# Mutational analysis of a minibinder against a predicted acetyltransferase

The target is a predicted acetyltransferase from Eubacteriales, and the sequence used may represent one domain of the protein. Its site combines a helical face with neighbouring strands and loops.

Target sequence: MNCELKKLSPDDGRDIYDMLQKLPKDENGFTNGCSGLTYEEFKKWLVKNNNMSNGIGIEEWMVPQNNYWLFIDGIPVGMGKLRHYLTDKLRKDGGHIGYSILLDYRNKGYGKILLKMLIDCAKDMKIDRLLLMVHNHNVTSIKTALANDGIIEKVDSKCHFIWIENKY

Starting minibinder, 79 residues: MSLEEKVKELLKKYGLDEKDVDFSFYYDEDDKDLYFILKINGEYYSALFDYDGGKAKASLKIDEKIFNILKKIAKEIFK

Modelled complex:
């Protein structure tokens, strides 16, 4: 089994577009901003998000964010988001990392692989600690974070606040 | 007896059936883990027991007595 994580590029094509039309628009706090776009709108969305990952064209209240695609044996099966740092708002809603796996590829361990690879990307960016905010009913994602050595900071009525420490 | 009824009986046996205690739990037969979310006096706690791996994870602010009771319950469920 060949697993590859690729960063969003303006050159991404139809395979990524098709995957994103199958990925839920809004699920468990993860938003797929490409859901329902035409292919031409998707190409513009790629450029915008590539620029945002470099801090270009972002509003003052926003942070740079990387988007990634998980490929399994050459097939895109999921999307990951990695924010470069936290604001006070992100500490309360969103955290550093969000990810989503296509419905047909769930319960195969791909979420755990995707999260591990995102943690490795964060390590390369020298992000010391990663905050994941997981809805209380999303037991699969809670178990995934804990399997990556996450430590529960607190639980509220909506979310678990889970920290993963990077060592470099 | 259902798994939910068994867990409720064990909670009573170990003294966690007091007022203002709500709980949910999730059992994964394949992974052999048991996950609790508790609301006690307006505050939320959780614990995950991975019986096959011998691991237990909890929120940092969970009462040690409550955690130990949940550990006993998980051990009895996985017998």
């Amino acid at each position: 089994m060949n697993c590859e994580l690729k960063k969003l590029s303006p050159d991404d094509g139809r395979d990524i577009y098709d995957m994103l039309q199958k990925l839920p628009k809004d699920e468990n706090g993860f938003t797929n901003g490409c859901s329902g776009l035409t292919y031409e709108e998707f190409k513009k969305w790629l450029v915008k998000n590539n620029n945002m990952s470099n801090g270009i064209g972002i509003e003052e209240w926003m942070v740079p964010q990387n988007n990634y695609w998980l490929f399994i044996d050459g097939i895109p099966v999921g999307m990951g988001k990695l924010r470069h740092y936290l604001t006070d708002k992100l500490r309360k809603d969103g955290g550093h990392i969000g990810y989503s796996i296509l419905l047909d590829y769930r319960n195969k361990g791909y979420g755990k692989i995707l999260l591990k690879m995102l943690i490795d990307c964060a390590k390369d960016m020298k992000i010391d600690r990663l905050l994941l905010m997981v809805h209380n009913h999303n037991v699969t994602s809670i178990k995934t974070a804990l399997a990556n050595d996450g430590i529960i900071e607190k639980v509220d009525s909506k979310c678990h606040f889970i920290w993963i420490e990077n060592k470099y | 007896m259902s798994l939910e009824e068994k867990v409720k009986e064990l909670l009573k046996k170990y003294g966690l059936d007091e007022k203002d205690v709500d709980f949910s739990f999730y059992y994964d037969e394949d992974d052999k883990d048991l996950y609790f979310i508790l609301k006690i006096n307006g505050e939320y706690y959780s614990a995950l027991f991975d019986y096959d791996g011998g691991k237990a994870k909890a929120s940092l602010k969970i009462d040690e007595k409550i955690f130990n009771i949940l550990k006993k319950i998980a051990k009895e469920i996985f017998k």

The target's helical face presents the hydrophobic V139, I142 and L146 beside the positively charged K143. Its strands contribute I151 through V155 and H160, and its loops add N136, D156 and S157. The binder meets this surface with its own strands and loops. All structures and mutational effects described here are computed, with outcomes taken from interface scores rather than experiments. Each trial is compared with the template, the best design up to that point.

## 1. Position 57

Mutating K to V at position 57 is predicted to be tolerated, with no real change in score, so the starting design remains the template. Both side chains reach from the binder's fourth strand to rest against target L146. Valine probably substitutes for the hydrocarbon portion of the lysine.

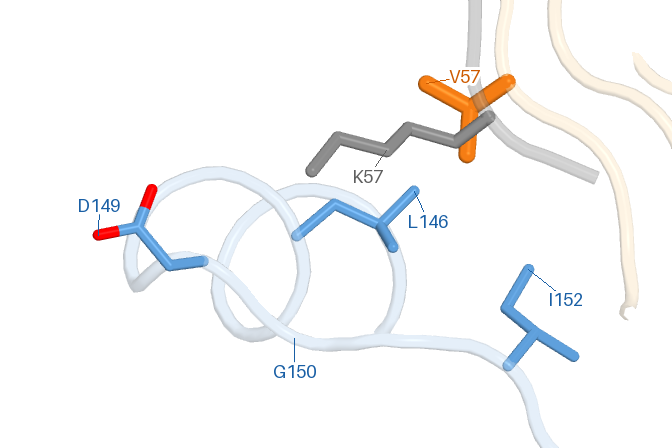
K to V at binder position 57, with the old side chain in gray, the new one in orange, and target L146, D149, G150 and I152 in blue. Here and below, any dashes link polar atoms that lie close in one sampled model; the text counts only contacts that most of the models share.

## 2. Positions 28, 35, 44 and 59

This trial combines D to F at position 28, Y to D at position 35, Y to A at position 44 and S to V at position 59. The variant is far inferior by the score and is discarded.

In the template, binder D28 on the first strand forms a salt bridge with target K143. Y35 on the second strand lies against target V139, I142 and H160, and hydrogen bonds to that histidine. Y44 on the third strand covers target V155, D156 and S157, while the loop residue S59 touches target I152. The variant cannot be placed reliably on the target, so its contacts are unknown. Removing a salt bridge and aromatic packing while putting a charge on a hydrophobic patch is plausibly costly, but no single mutation can be blamed.

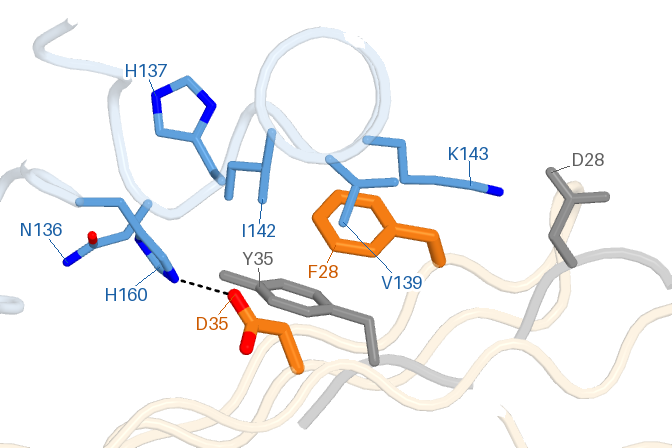
Y to D at binder position 35 and D to F at position 28, with target N136, H137, V139, I142, K143 and H160.

## 3. Position 22

With D to E at position 22, the design is superior by the score and becomes the template. The mutation lengthens a first-strand side chain while preserving its charge. Neither residue makes a persistent contact with the target, so the contacts do not explain the gain.

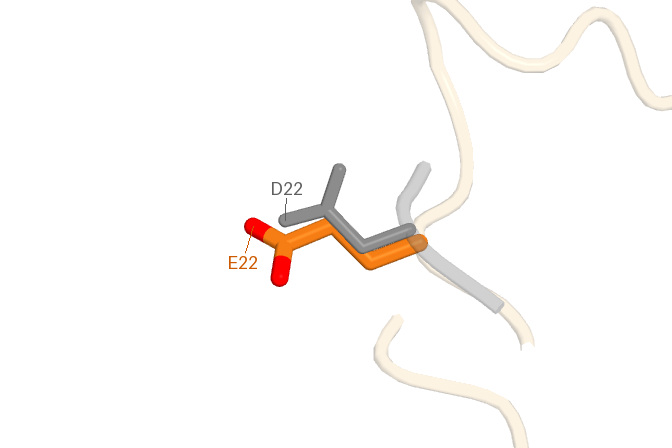
D to E at binder position 22, with no target residue near enough to be drawn.

## 4. Positions 35, 46, 57 and 60

The mutations are Y to W at position 35, S to A at position 46, K to R at position 57 and L to K at position 60. Together they are predicted to be severely damaging, and none is kept.

Beforehand, binder Y35 and the third-strand S46 both hydrogen bond to target H160, and binder K57 leans on target L146. The binder's loop residue L60 lies against target I151 and E153, its backbone hydrogen bonded to that of target I152. No dependable arrangement of the mutant complex emerges. Tryptophan may be too bulky, alanine lacks the serine hydroxyl, and lysine brings charge to a partly hydrophobic contact, but these effects cannot be separated.

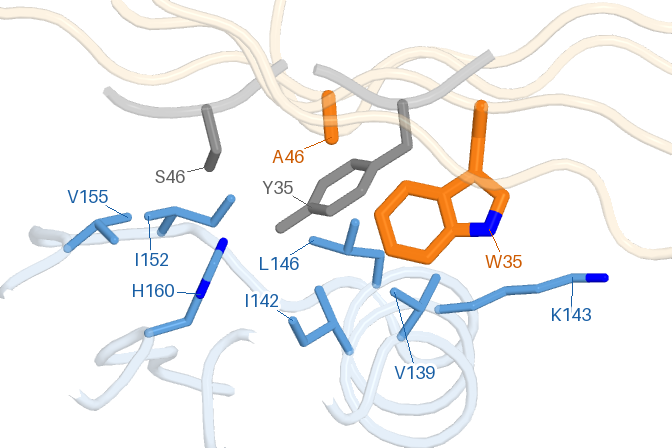
Y to W at binder position 35 and S to A at position 46, with target residues including V139, I142 and H160.

## 5. Positions 25 and 61

Pairing F to A at position 25 with K to N at position 61 is predicted to be advantageous, and both enter the template. One removes an aromatic ring from the first strand, and the other removes a charge from a loop. Neither position engages the target consistently before or after, leaving the source of the improvement unresolved.

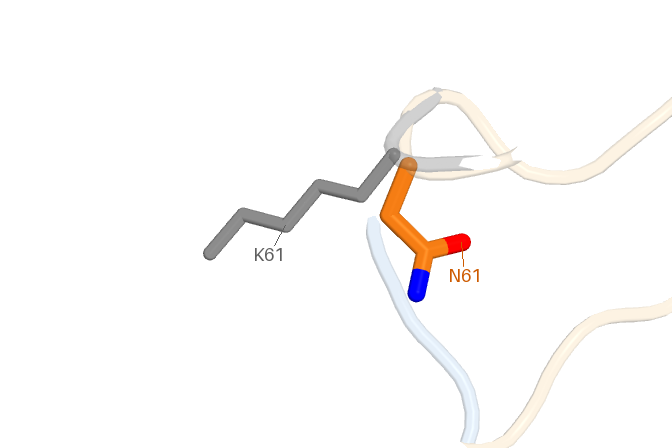
K to N at binder position 61, with no target residue within drawing range.

## 6. Position 35

Y to F at position 35 gives a design that is superior by the score, and it is carried forward. Phenylalanine keeps the ring's contacts with target V139, I142 and H160 but gives up the hydrogen bond to H160. Since only the hydroxyl is removed, that bond is evidently dispensable in the model. This largely hydrophobic patch appears to prefer a fully nonpolar ring, perhaps because burying a hydroxyl costs more than its bond returns.

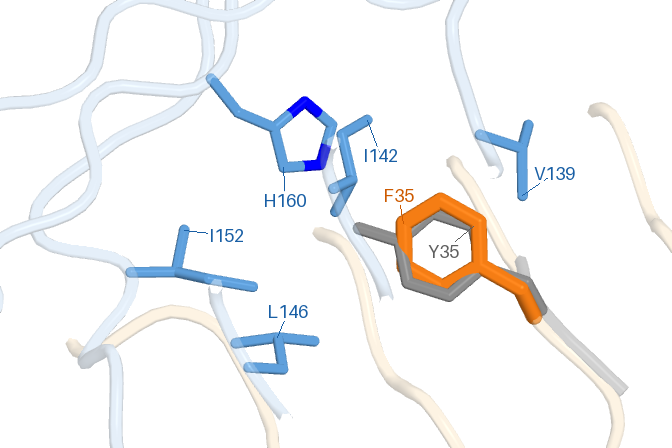
Y to F at binder position 35, with target V139, I142, L146, I152 and H160.

## 7. Positions 35, 38, 48 and 57

Here F to Y at position 35 accompanies L to F at position 38, L to I at position 48 and K to I at position 57. The result is inferior by the score, and the template stands.

The restored tyrosine touches target V139 and K143, without the phenylalanine's contacts to I142 and H160. On the binder's third strand, L48 sits against target K143 and L146, whereas I48 only grazes L146 and I152. Binder I57 still meets target L146 but cannot make the lysine's hydrogen bond to its backbone. The salt bridge from binder D33 to target K143 also disappears, while position 38 on the second strand has no lasting target contact in either form. Looser engagement along the target helix probably accounts for the decline.

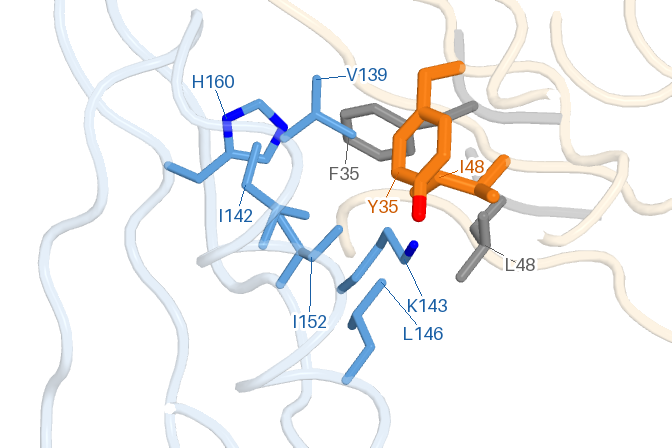
F to Y at binder position 35 and L to I at position 48, with target V139, I142, K143, L146, I152 and H160.

## 8. Positions 33, 48, 54 and 57

A variant carrying D to S at position 33, L to I at position 48, G to K at position 54 and K to S at position 57 is inferior by the score and is set aside.

On the binder's second strand, S33 offers target K143 a hydrogen bond in place of a salt bridge. Binder I48 makes only glancing contact with target I142, K143 and L146, and binder S57 stays against L146 but loses the hydrogen bond to its backbone. Position 54 on the fourth strand has no regular target partner either way. Isoleucine at 48 again packs poorly, suggesting that branching near the backbone fits less well, although neither trial isolates this mutation.

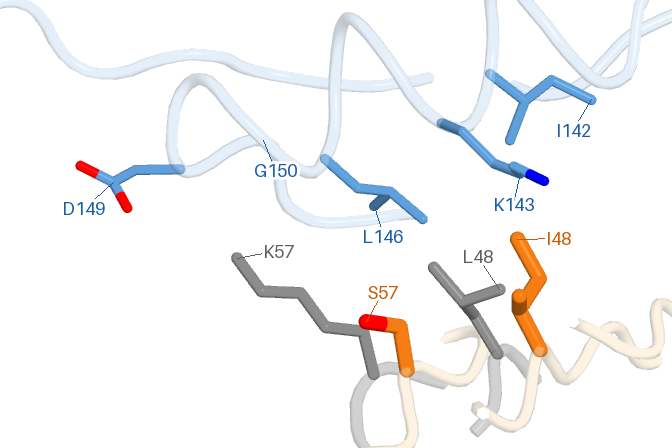
L to I at binder position 48 and K to S at position 57, with target I142, K143, L146, D149 and G150.

## 9. Position 68

N to K at position 68 is neutral by the score and is not adopted. The position lies in the binder's second helix, where neither side chain holds a contact with the target, consistent with the added charge mattering little.

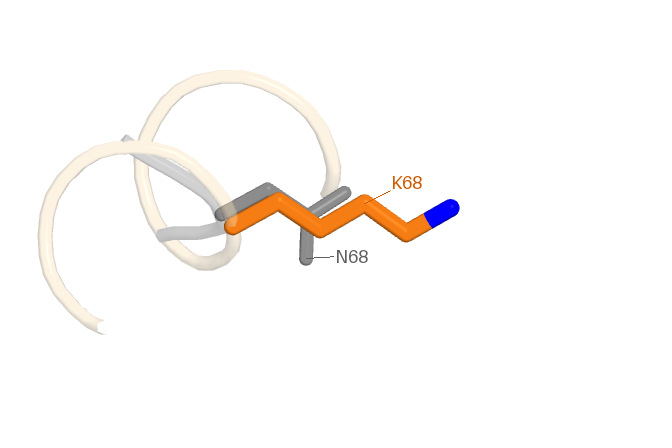
N to K at binder position 68, with no target residue close enough to appear.

## 10. Position 39

The charge reversal K to E at position 39 is predicted to be tolerated without benefit, leaving the template unchanged. Neither version of this second-strand residue interacts steadily with the target. Elsewhere, binder D31 gains packing against target K143, with no evident effect on the score.

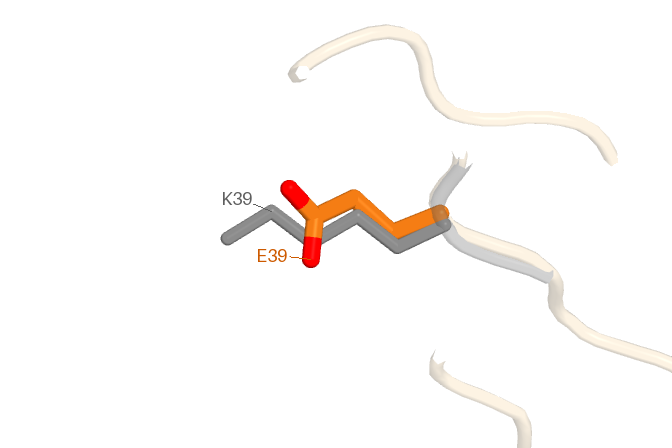
K to E at binder position 39, too far from the target for any of its residues to be drawn.

## 11. Positions 26, 37, 53 and 58

This trial introduces Y to H at position 26, I to L at position 37, G to A at position 53 and A to P at position 58. The set is predicted to be advantageous and passes whole into the template.

On the binder's first strand, H26 preserves the tyrosine's contact with target V139 using a smaller ring. On the second, L37 keeps the contact with target N136 but loses that with H160. The loop position 53 remains without a stable target contact, and fourth-strand P58 brushes target I152 as alanine does. Binder D33 also gains packing against target K143. That contact, or a less flexible backbone from alanine and proline, could contribute, but the gain belongs to the group.

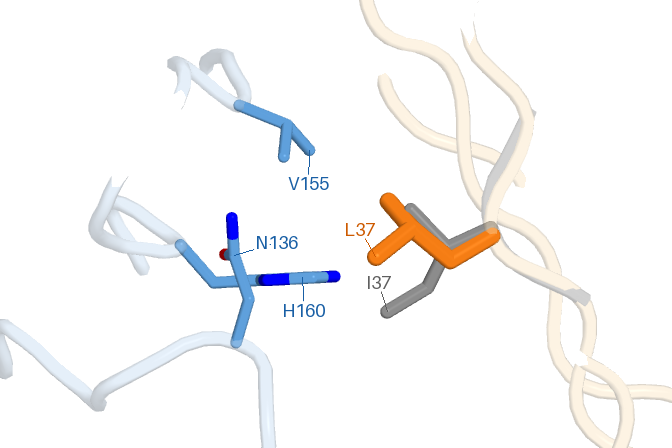
I to L at binder position 37, with target N136, V155 and H160.

## 12. Position 44

Y to H at position 44 leaves the score about level, and the template retains tyrosine. Histidine covers the same target residues, V155, D156 and S157, which suggests that either flat ring suits this partly polar surface.

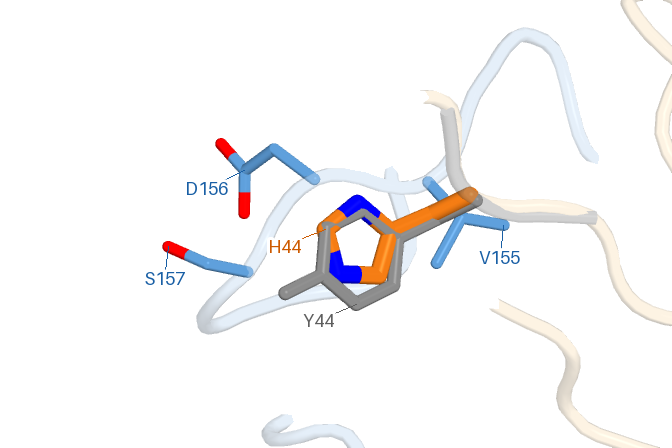
Y to H at binder position 44, with target V155, D156 and S157.

## 13. Position 28

The mutation D to G at position 28 is predicted to be strongly damaging and is rejected. The aspartate's salt bridge to target K143 gives way to marginal contact, and the binder's loop residue D31 loses its own salt bridge to that lysine. D28 therefore seems to help organize the acidic cluster around K143. Glycine may also loosen the first strand, so the loss need not reflect charge alone.

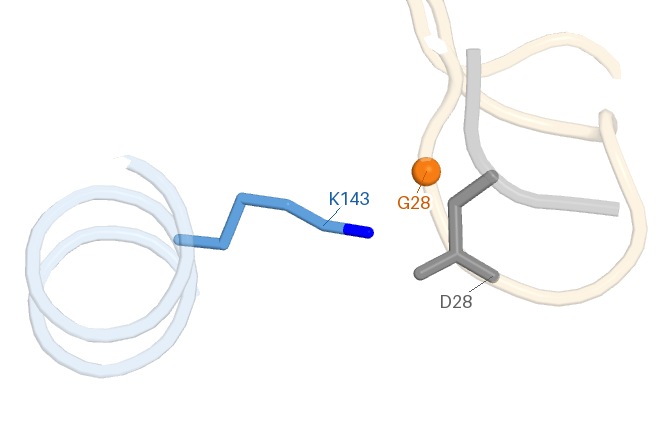
D to G at binder position 28, with target K143.

## 14. Position 33

A design with D to E at position 33 is comparable to the template by the score, so aspartate stays. Glutamate maintains both the packing and the salt bridge with target K143. With the charge preserved, the flexible lysine can presumably accommodate a longer partner.

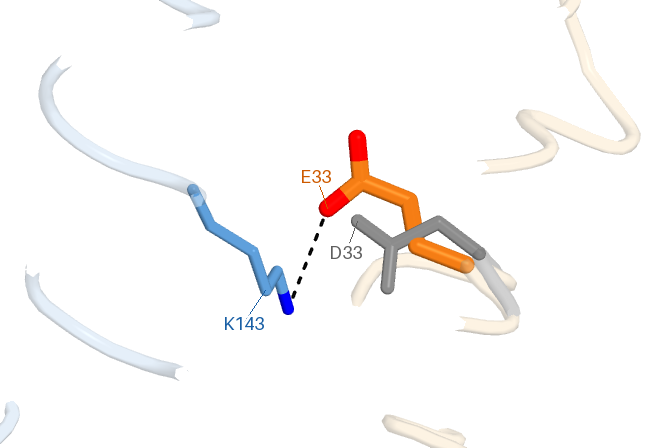
D to E at binder position 33, with target K143.

## 15. Position 64

Changing E to K at position 64 is predicted to be tolerated but brings no gain, and it is not retained. This second-helix position has no sustained target contact with either charge.

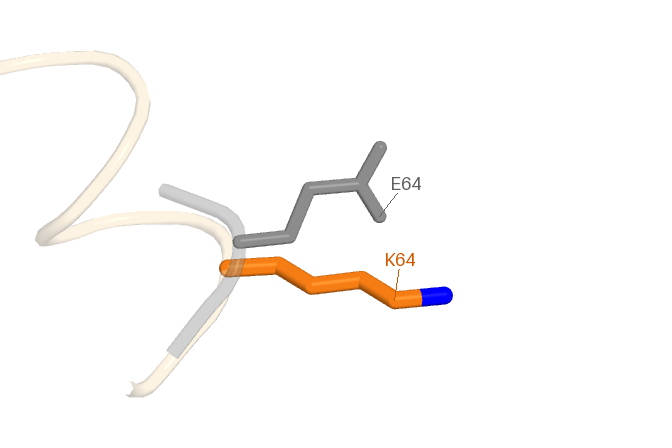
E to K at binder position 64, with no target residue near enough to show.

## Final design and interface requirements

The best design is the template established in trial 11, which is far superior to the start by the score and has a confidently predicted interface. Its new residues are E22, A25, H26, F35, L37, A53, P58 and N61.

Final sequence: MSLEEKVKELLKKYGLDEKDVEFSAHYDEDDKDLFFLLKINGEYYSALFDYDAGKAKPSLNIDEKIFNILKKIAKEIFK

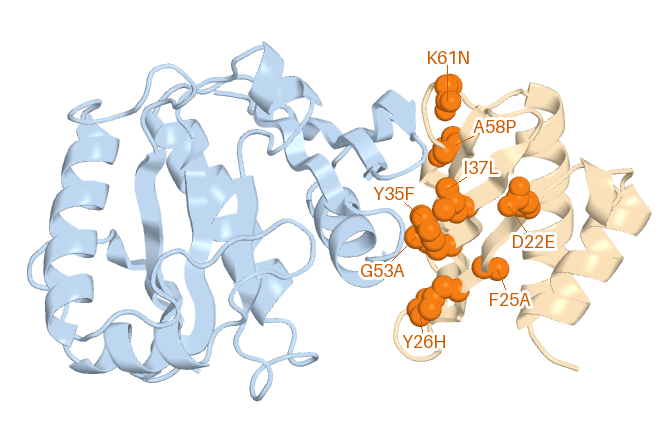
The final complex, with the target in pale blue, the binder in pale orange, and side chains that differ from the start as orange spheres.

The predictions favor a binder that surrounds target K143 with acidic side chains at positions 28, 31 and 33, with either aspartate or glutamate at 33. They also favor a nonpolar aromatic ring at binder position 35 against target V139, I142 and H160, and accept tyrosine or histidine at 44 over target V155 through S157.

Other contacts are retained with less direct evidence. Binder L48 and K57 cover target L146, with valine tolerated at 57, while binder H26 and L37 meet target V139 and N136, respectively. The small polar S46 hydrogen bonds to target H160, and the binder loop bearing S59 and L60 runs along the target strand at I152. Positions outside the interface can matter too, as 22 shows, although charge changes at 39, 64 and 68 are neutral.

The predictions argue most clearly against replacing D28 with glycine, and they disfavor tyrosine relative to phenylalanine at 35. On the weaker evidence of combined mutations, they also discourage a charged or oversized residue at 35, isoleucine at 48 and loss of the charge at 33.